Engineer: A methionine on one of the target's strands lies right under the nanobody's binding loops. The target is an Imm31 family immunity protein from Pseudomonadota.

Its sequence: MEYFERVKILSKDPNLSELDSREGVVIGFSETSASIWCAIYVDGKTWMIQENDLVRLGDKVDPQTIYPPSTA

The starting nanobody: QVQLVESGGGLVQPGGSLRLSCAASGFTFSSYYMYWVRQAPGKGPEWLSHMDRSGRTSKYTDSVKGRFTISRDNAKNTLYLQMNSLKPDDTAVYYCVAGEGLMYSELYWGQGTQVTVSS

Here is the predicted structure of the unmutated complex.
Amino acid sequence: MEYFERVKILSKDPNLSELDSREGVVIGFSETSASIWCAIYVDGKTWMIQENDLVRLGDKVDPQTIYPPSTA
Amino acid sequence: QVQLVESGGGLVQPGGSLRLSCAASGFTFSSYYMYWVRQAPGKGPEWLSHMDRSGRTSKYTDSVKGRFTISRDNAKNTLYLQMNSLKPDDTAVYYCVAGEGLMYSELYWGQGTQVTVSS
Repeated sequence: MEYFERVKILSKDPNLSELDSREGVVIGFSETSASIWCAIYVDGKTWMIQENDLVRLGDKVDPQTIYPPSTA
Repeated sequence: QVQLVESGGGLVQPGGSLRLSCAASGFTFSSYYMYWVRQAPGKGPEWLSHMDRSGRTSKYTDSVKGRFTISRDNAKNTLYLQMNSLKPDDTAVYYCVAGEGLMYSELYWGQGTQVTVSS
């Protein structure tokens, strides 16, 4: 996984049911002892999702098109 | 309602130091992983550092290792970023970010504080 890659969320975890099959952009990483977690920008929000629940779509977005949600 | 309010930004000369604060409310601060993220003009967000719930474990991106120190005070619901040896390339808006850690969760962002490093 690389910064600004487009990804698809594919997971059987019921906690991800609202996000399953949605597309997002990788904007961050958080490593743990067990796994790599990715910060995924989806429709103006950011979600922490395990790398194993993501499928790379094969392209990247322009970093200048990604803005952190600094307001509600 | 989750609120994160950053402060401590400003104008500083190269080689200088700043300490950023992030005041948190509306959630159990000690149960959250905390992050510092910055966005420089014309660039995407850069994830600088994170700290676990207890403050025992911290991680840094290579560009700030040895210069920046993340810390938290769970009694004061406050996250800190000590920034030393500042460079013009550190000029950015700095954001405090919160997430419930090792689970799928939405991340919450503060409004950001501007840091400008210029001679």

How do they meet?

Analyst: All structures and binding effects here are computed, not measured. Numbering is sequential along each chain, without an antibody scheme. The methionine is target M48. The nanobody's CDR3 pairs backbones with it and target T46, while its framework rests on target I27, I66 and P68.

Engineer: Each step mutates the incumbent, the best nanobody so far. What about Y to N at position 35 in CDR1, with Y to W at position 104 in CDR3?

Analyst: Predicted binding is reduced, and no reliable pose emerges. Y35 covers target S30 and M48, which asparagine may be too small to do. Tryptophan also lacks the hydroxyl of Y104, a residue that hydrogen-bonds to target Q50 and D53.

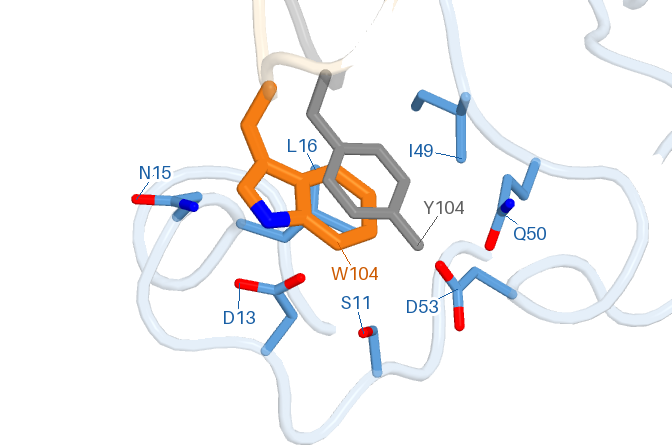
Y to W at position 104, overlaid on the earlier pose near target D13, Q50 and D53, with the old side chain gray, the new orange and the target blue. These views use one predicted model apiece and draw its polar contacts as dashes; the description keeps to bonds found in a majority of the models.

Engineer: L to K at position 102 and E to Y at position 106, both in CDR3?

Analyst: The pair is computed to be unfavorable. L102 rests on target T32 and E106 on target W47. The variant has no dependable pose, so the cause stays open.

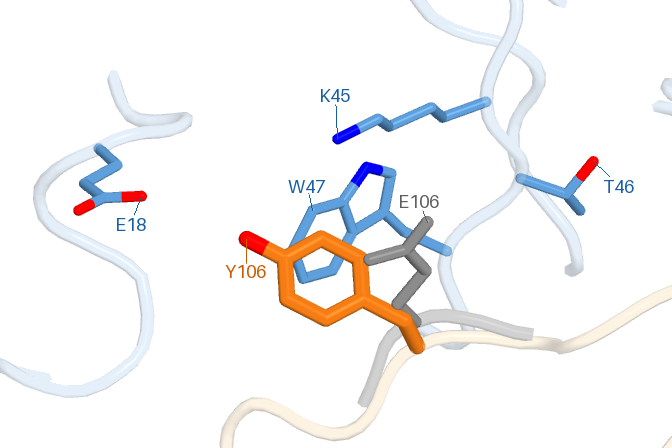
E to Y at position 106, overlaid near target K45 and W47.

Engineer: K to R at position 59 in CDR2, with E to D at position 106?

Analyst: Predicted binding is reduced, with the pose uncertain. Both charges are preserved, and K59 only grazes target E31. The shorter aspartate might lose reach to target W47.

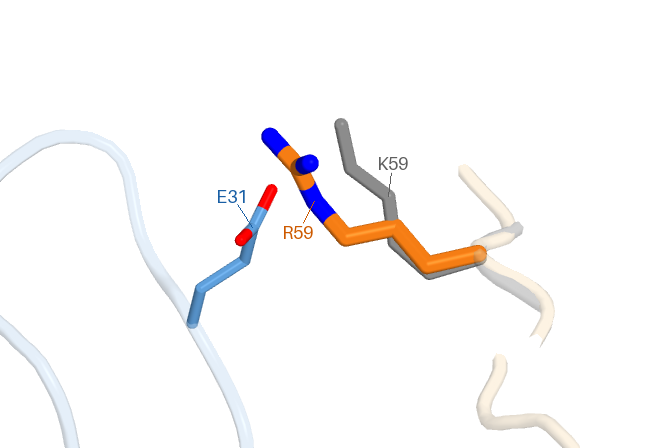
K to R at position 59, overlaid near target E31.

Engineer: Y to W at position 35, and H to N at position 50 in CDR2?

Analyst: Predicted binding is improved, making this the incumbent. W35 keeps tyrosine's contact with target M48 and adds a hydrogen bond to target S30. H50 brushed target S30 and E31, whereas N50 has no lasting contact and may simply leave room for the larger ring. Meanwhile, Y104 loses its bond to target Q50.

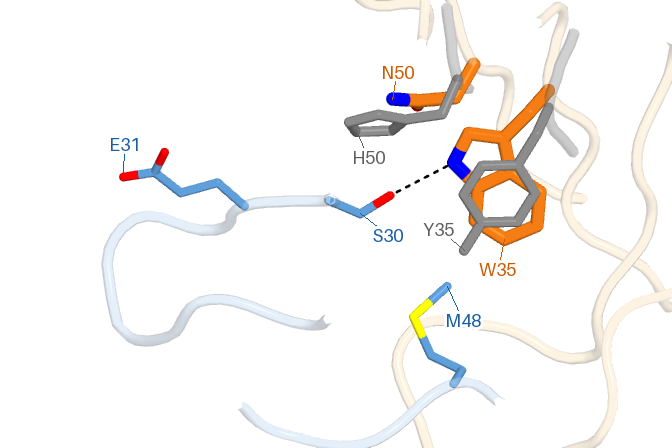
Y to W at position 35 and H to N at position 50, near target S30, E31 and M48.

Engineer: L to P at position 102, with L to H at position 107 in CDR3?

Analyst: That is computed to be strongly unfavorable, without a trustworthy pose. In the incumbent, L102 lies against target W37 and M48, and L107 against target T46 and M48. Proline may distort the loop, and histidine brings polarity to a largely nonpolar patch.

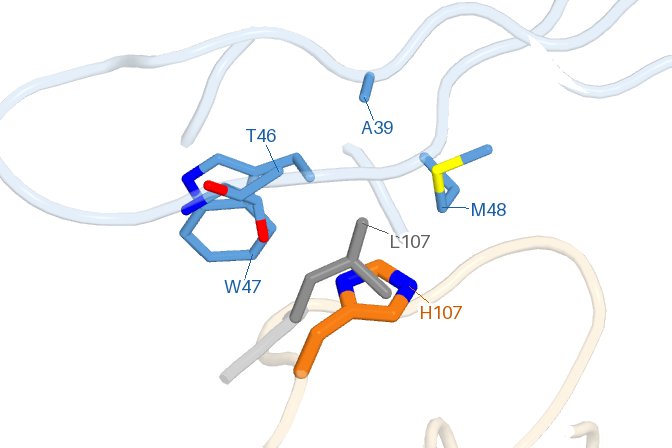
L to H at position 107, near target T46, W47 and M48.

Engineer: L to S at position 102, and Y to N at position 104?

Analyst: These are computed to be favorable and carry forward. Y104 was resting on target L16. N104 keeps that contact and hydrogen-bonds to target D13, D53 and the Q50 backbone, while its own backbone bonds to target N15. A compact amide seems suited to this polar pocket. S102 only skims target W37, so N104 is the likelier contributor, though it isn't isolated.

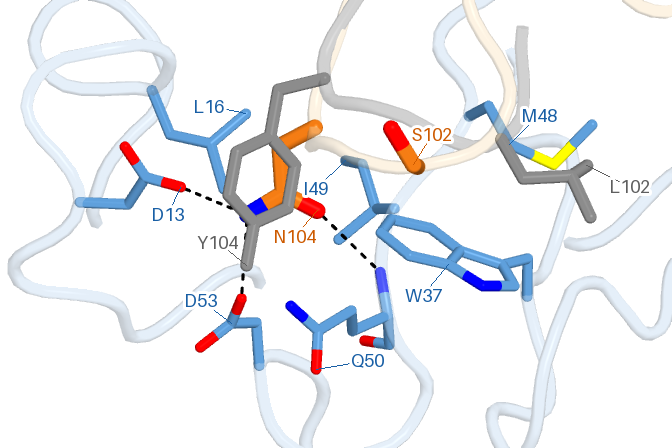
Y to N at position 104 and L to S at position 102, near target D13, W37 and D53.

Engineer: N to R at position 50 and S to A at position 58, both in CDR2?

Analyst: Predicted binding is improved, and both join the incumbent. Where N50 hardly reached target S30, the longer R50 hydrogen-bonds to it and to the target's E31 backbone. That plausibly explains the gain, since position 58 makes no persistent contact before or after.

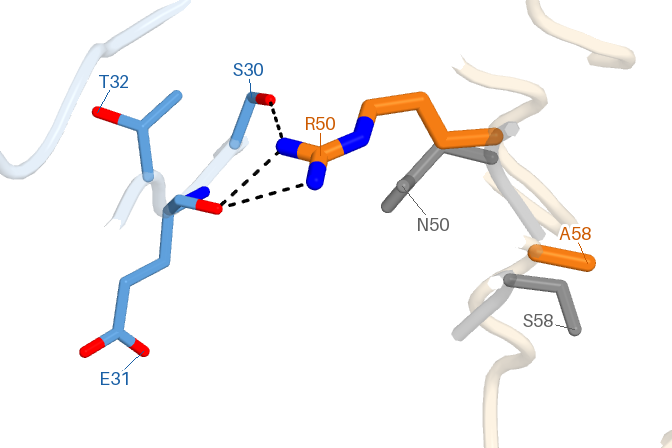
N to R at position 50 and S to A at position 58, near target S30 and E31.

Engineer: R to K at position 50, with L to Y at position 107?

Analyst: Predicted binding is sharply reduced, and the pose is unresolved. Lysine may not reproduce arginine's bonds to target S30 and E31. Tyrosine could also crowd target T46, W47 and M48, where leucine fits.

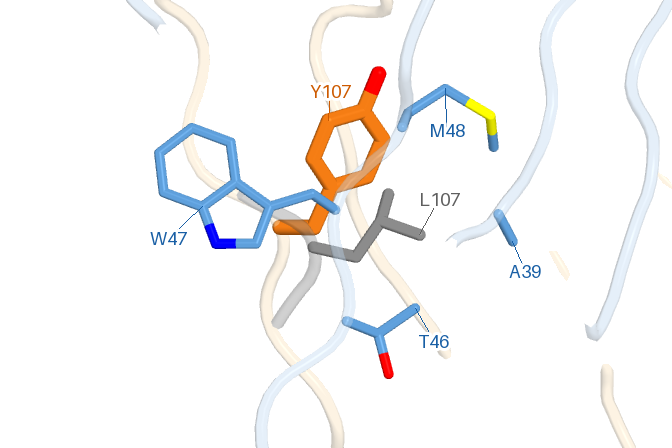
L to Y at position 107, overlaid near target T46, W47 and M48.

Engineer: S to D at position 105 in CDR3, and L to D at position 107?

Analyst: The combination is computed to be highly unfavorable, with no credible pose. S105 and L107 pair backbones with target M48 and T46. Carboxylates there would probably be costly to bury and could disrupt the pairing.

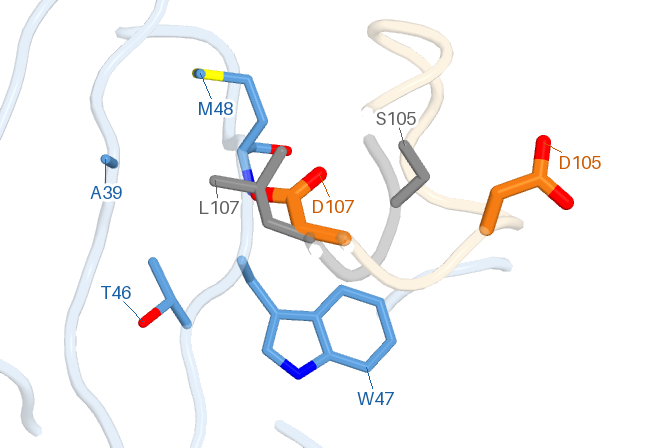
S to D at position 105 and L to D at position 107, overlaid near target T46 and M48.

Engineer: R to Y at position 50, with S to M at position 105?

Analyst: Predicted binding is reduced. M105 retains the backbone bond to target M48 and adds contact with target W37. Y50, however, trades arginine's hydrogen bonds for glancing contacts around target S30, which may outweigh that packing.

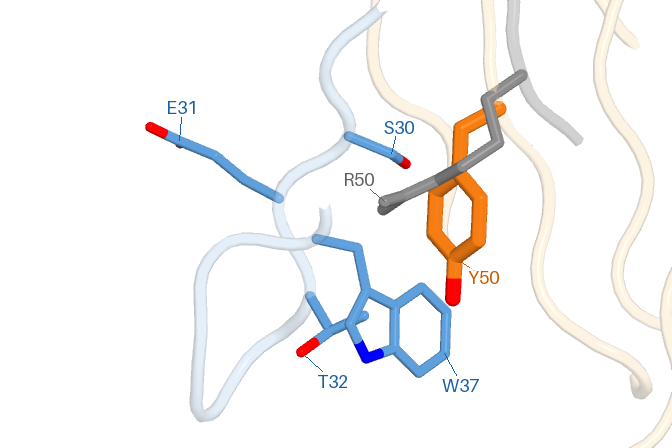
R to Y at position 50, near target S30, E31 and W37.

Engineer: S to I at position 102, and S to F at position 105?

Analyst: Predicted binding is essentially unchanged, so the incumbent stays. F105 preserves the backbone bond and lies against target W37 and M48, while I102 loses serine's faint touch on target W37. Position 105 apparently accepts bulk without clear benefit.

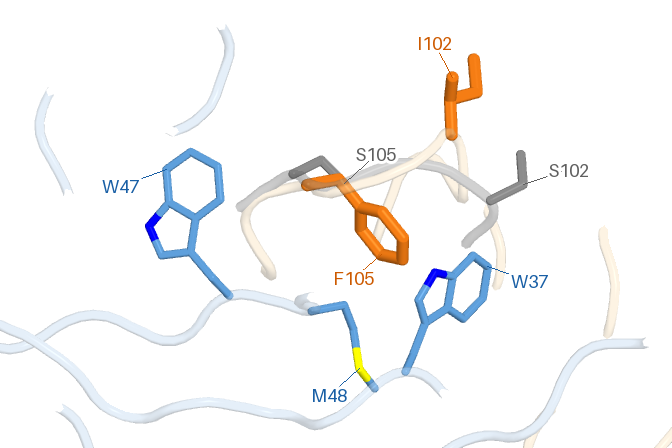
S to I at position 102 and S to F at position 105, near target W37 and M48.

Engineer: R to G at position 50, with E to D at position 106?

Analyst: Predicted binding is greatly reduced, and no pose is convincing. Glycine has no side chain to bond with target S30 or E31. Aspartate, shortening the residue beside target W47, may share responsibility.

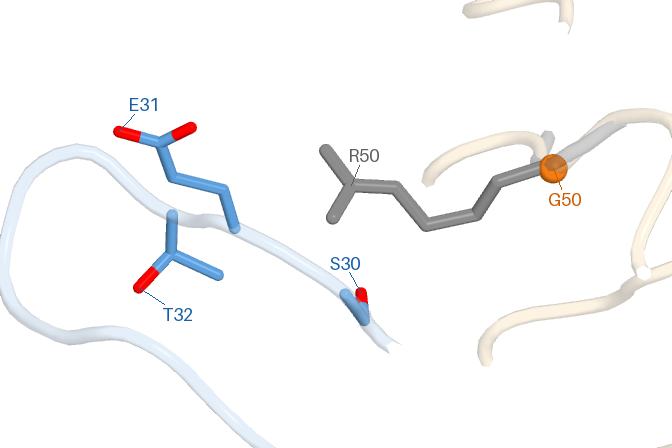
R to G at position 50, overlaid near target S30 and E31.

Engineer: R to E at position 50, and S to I at position 102?

Analyst: This is computed to be favorable and becomes the incumbent. E50 loses the bond to the target's E31 backbone but keeps one to target S30, suggesting that reach and hydrogen bonding matter more than positive charge. I102 now nestles against target S30, T32 and W37. It found no such seat alongside R50 and F105, so its fit seems to depend on its neighbors.

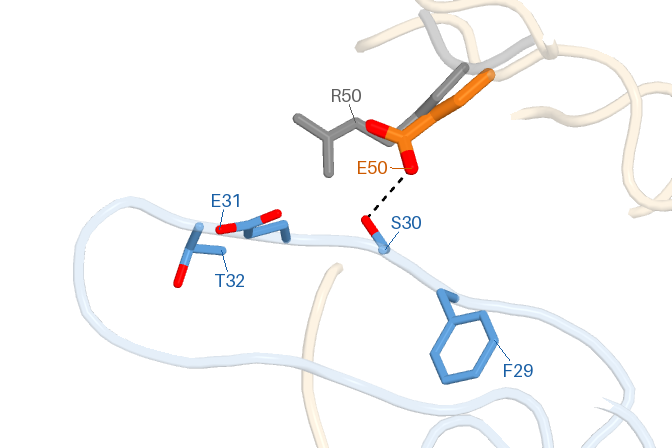
R to E at position 50, near target S30 and E31.

Engineer: E to H at position 50, with I to L at position 102?

Analyst: Predicted binding is markedly reduced. H50 touches target S30 without hydrogen-bonding, and L102 keeps target T32 and W37 but loses S30. Nanobody K59 also loses its bond to the target's E31 backbone. This patch appears sensitive to precise geometry.

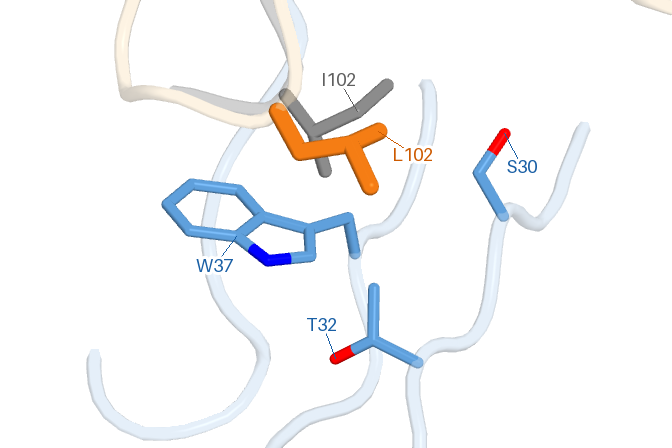
I to L at position 102, near target S30, T32 and W37.

Engineer: E to I at position 106, and L to M at position 107?

Analyst: Together they are computed to be very unfavorable. Both keep their contacts, with I106 adding target K45 and M107 adding target A39, so local packing doesn't explain it. Farther away, I102 leaves target S30 and T32, and K59 releases target E31, hinting at a shifted fit.

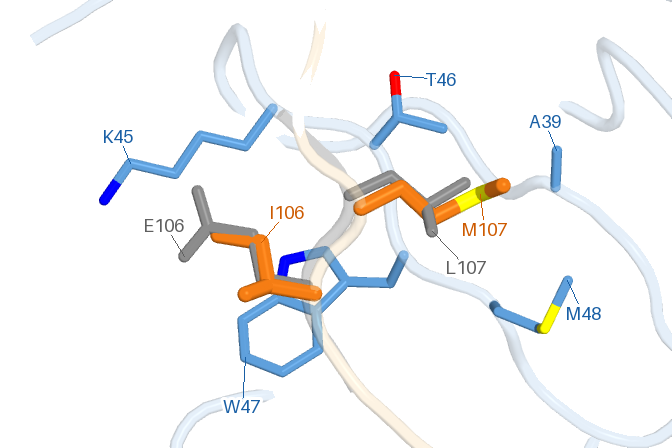
E to I at position 106 and L to M at position 107, near target A39, K45 and W47.

Engineer: W to V at position 35, with I to Y at position 102?

Analyst: Predicted binding is reduced. Valine loses tryptophan's contact with target M48, although nanobody Y33 picks it up. Y102 keeps target T32 but gives up S30 and W37, so both sites seem less well filled.

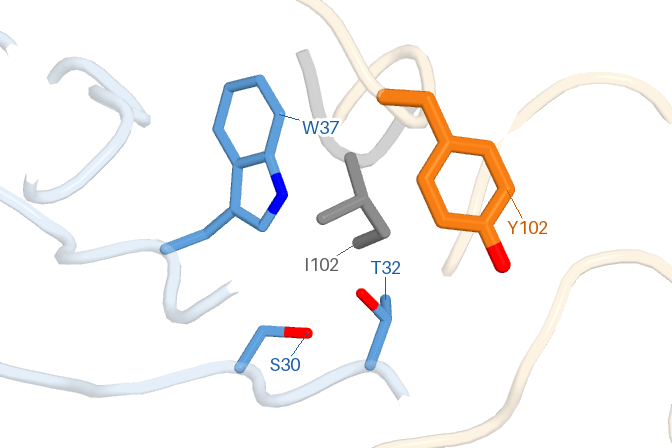
I to Y at position 102, near target S30, T32 and W37.

Engineer: E to N at position 50, and N to Y at position 104?

Analyst: These reversions are computed to be strongly unfavorable. N50 no longer bonds to target S30. Y104 still bonds to target D53, but the bonds to target D13, N15 and Q50 disappear. Losing polar anchors at both sites is a plausible cause.

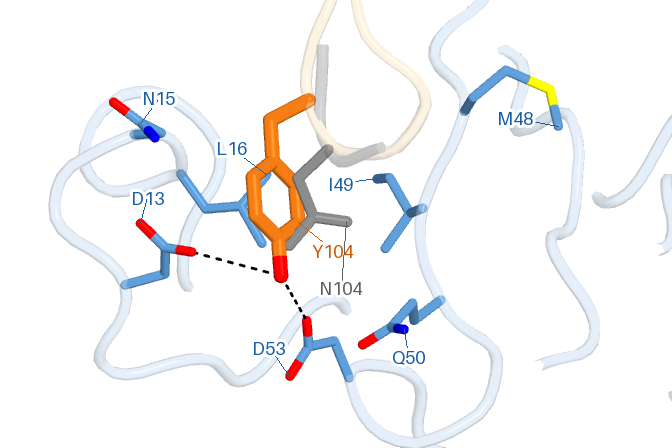
N to Y at position 104, near target D13, N15, Q50 and D53.

Engineer: S to D at position 105, with L to Y at position 107?

Analyst: Predicted binding is heavily reduced, and the pose is indeterminate. Added charge and bulk may disturb the backbone pairing with target M48 and T46, though their effects can't be separated.

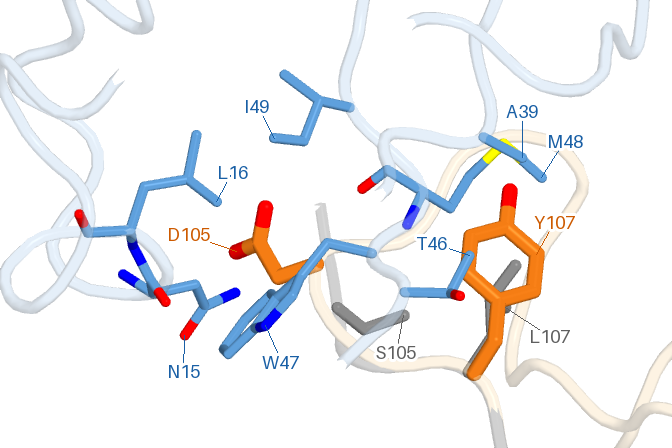
S to D at position 105 and L to Y at position 107, overlaid near target T46 and M48.

Engineer: Which design comes out best overall?

Analyst: The incumbent carrying W35, E50, A58, I102 and N104. Its predicted binding is greatly improved over the start, with a confidently modelled interface.

Its sequence: QVQLVESGGGLVQPGGSLRLSCAASGFTFSSYYMWWVRQAPGKGPEWLSEMDRSGRTAKYTDSVKGRFTISRDNAKNTLYLQMNSLKPDDTAVYYCVAGEGIMNSELYWGQGTQVTVSS

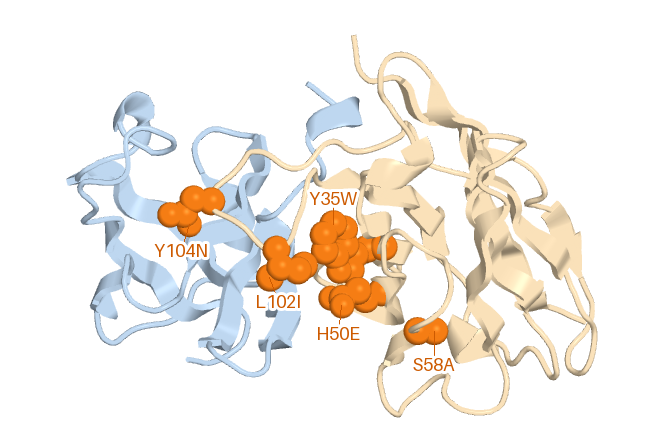
The whole final complex, with the target pale blue, the nanobody pale orange and side chains differing from the start as orange spheres.

Engineer: What does this target want from a binder?

Analyst: The predictions favor CDR3 backbone pairing with target T46 and M48, with leucine at 107, an uncharged residue at 105 and glutamate at 106. They favor a compact amide at 104 between target D13 and D53, tryptophan at 35 over target M48, a long hydrogen-bonding side chain at 50 for target S30, and isoleucine at 102 beside target T32 and W37. The framework, never mutated here, adds packing through nanobody P45, W47, Y95 and W109 around target I27 and I66 to P69.

They disfavor small residues at 35, rings or glycine at 50, aromatics at 104, aspartate at 105 or 106, and replacing leucine at 107. Because mutations come in pairs, each preference remains an inference.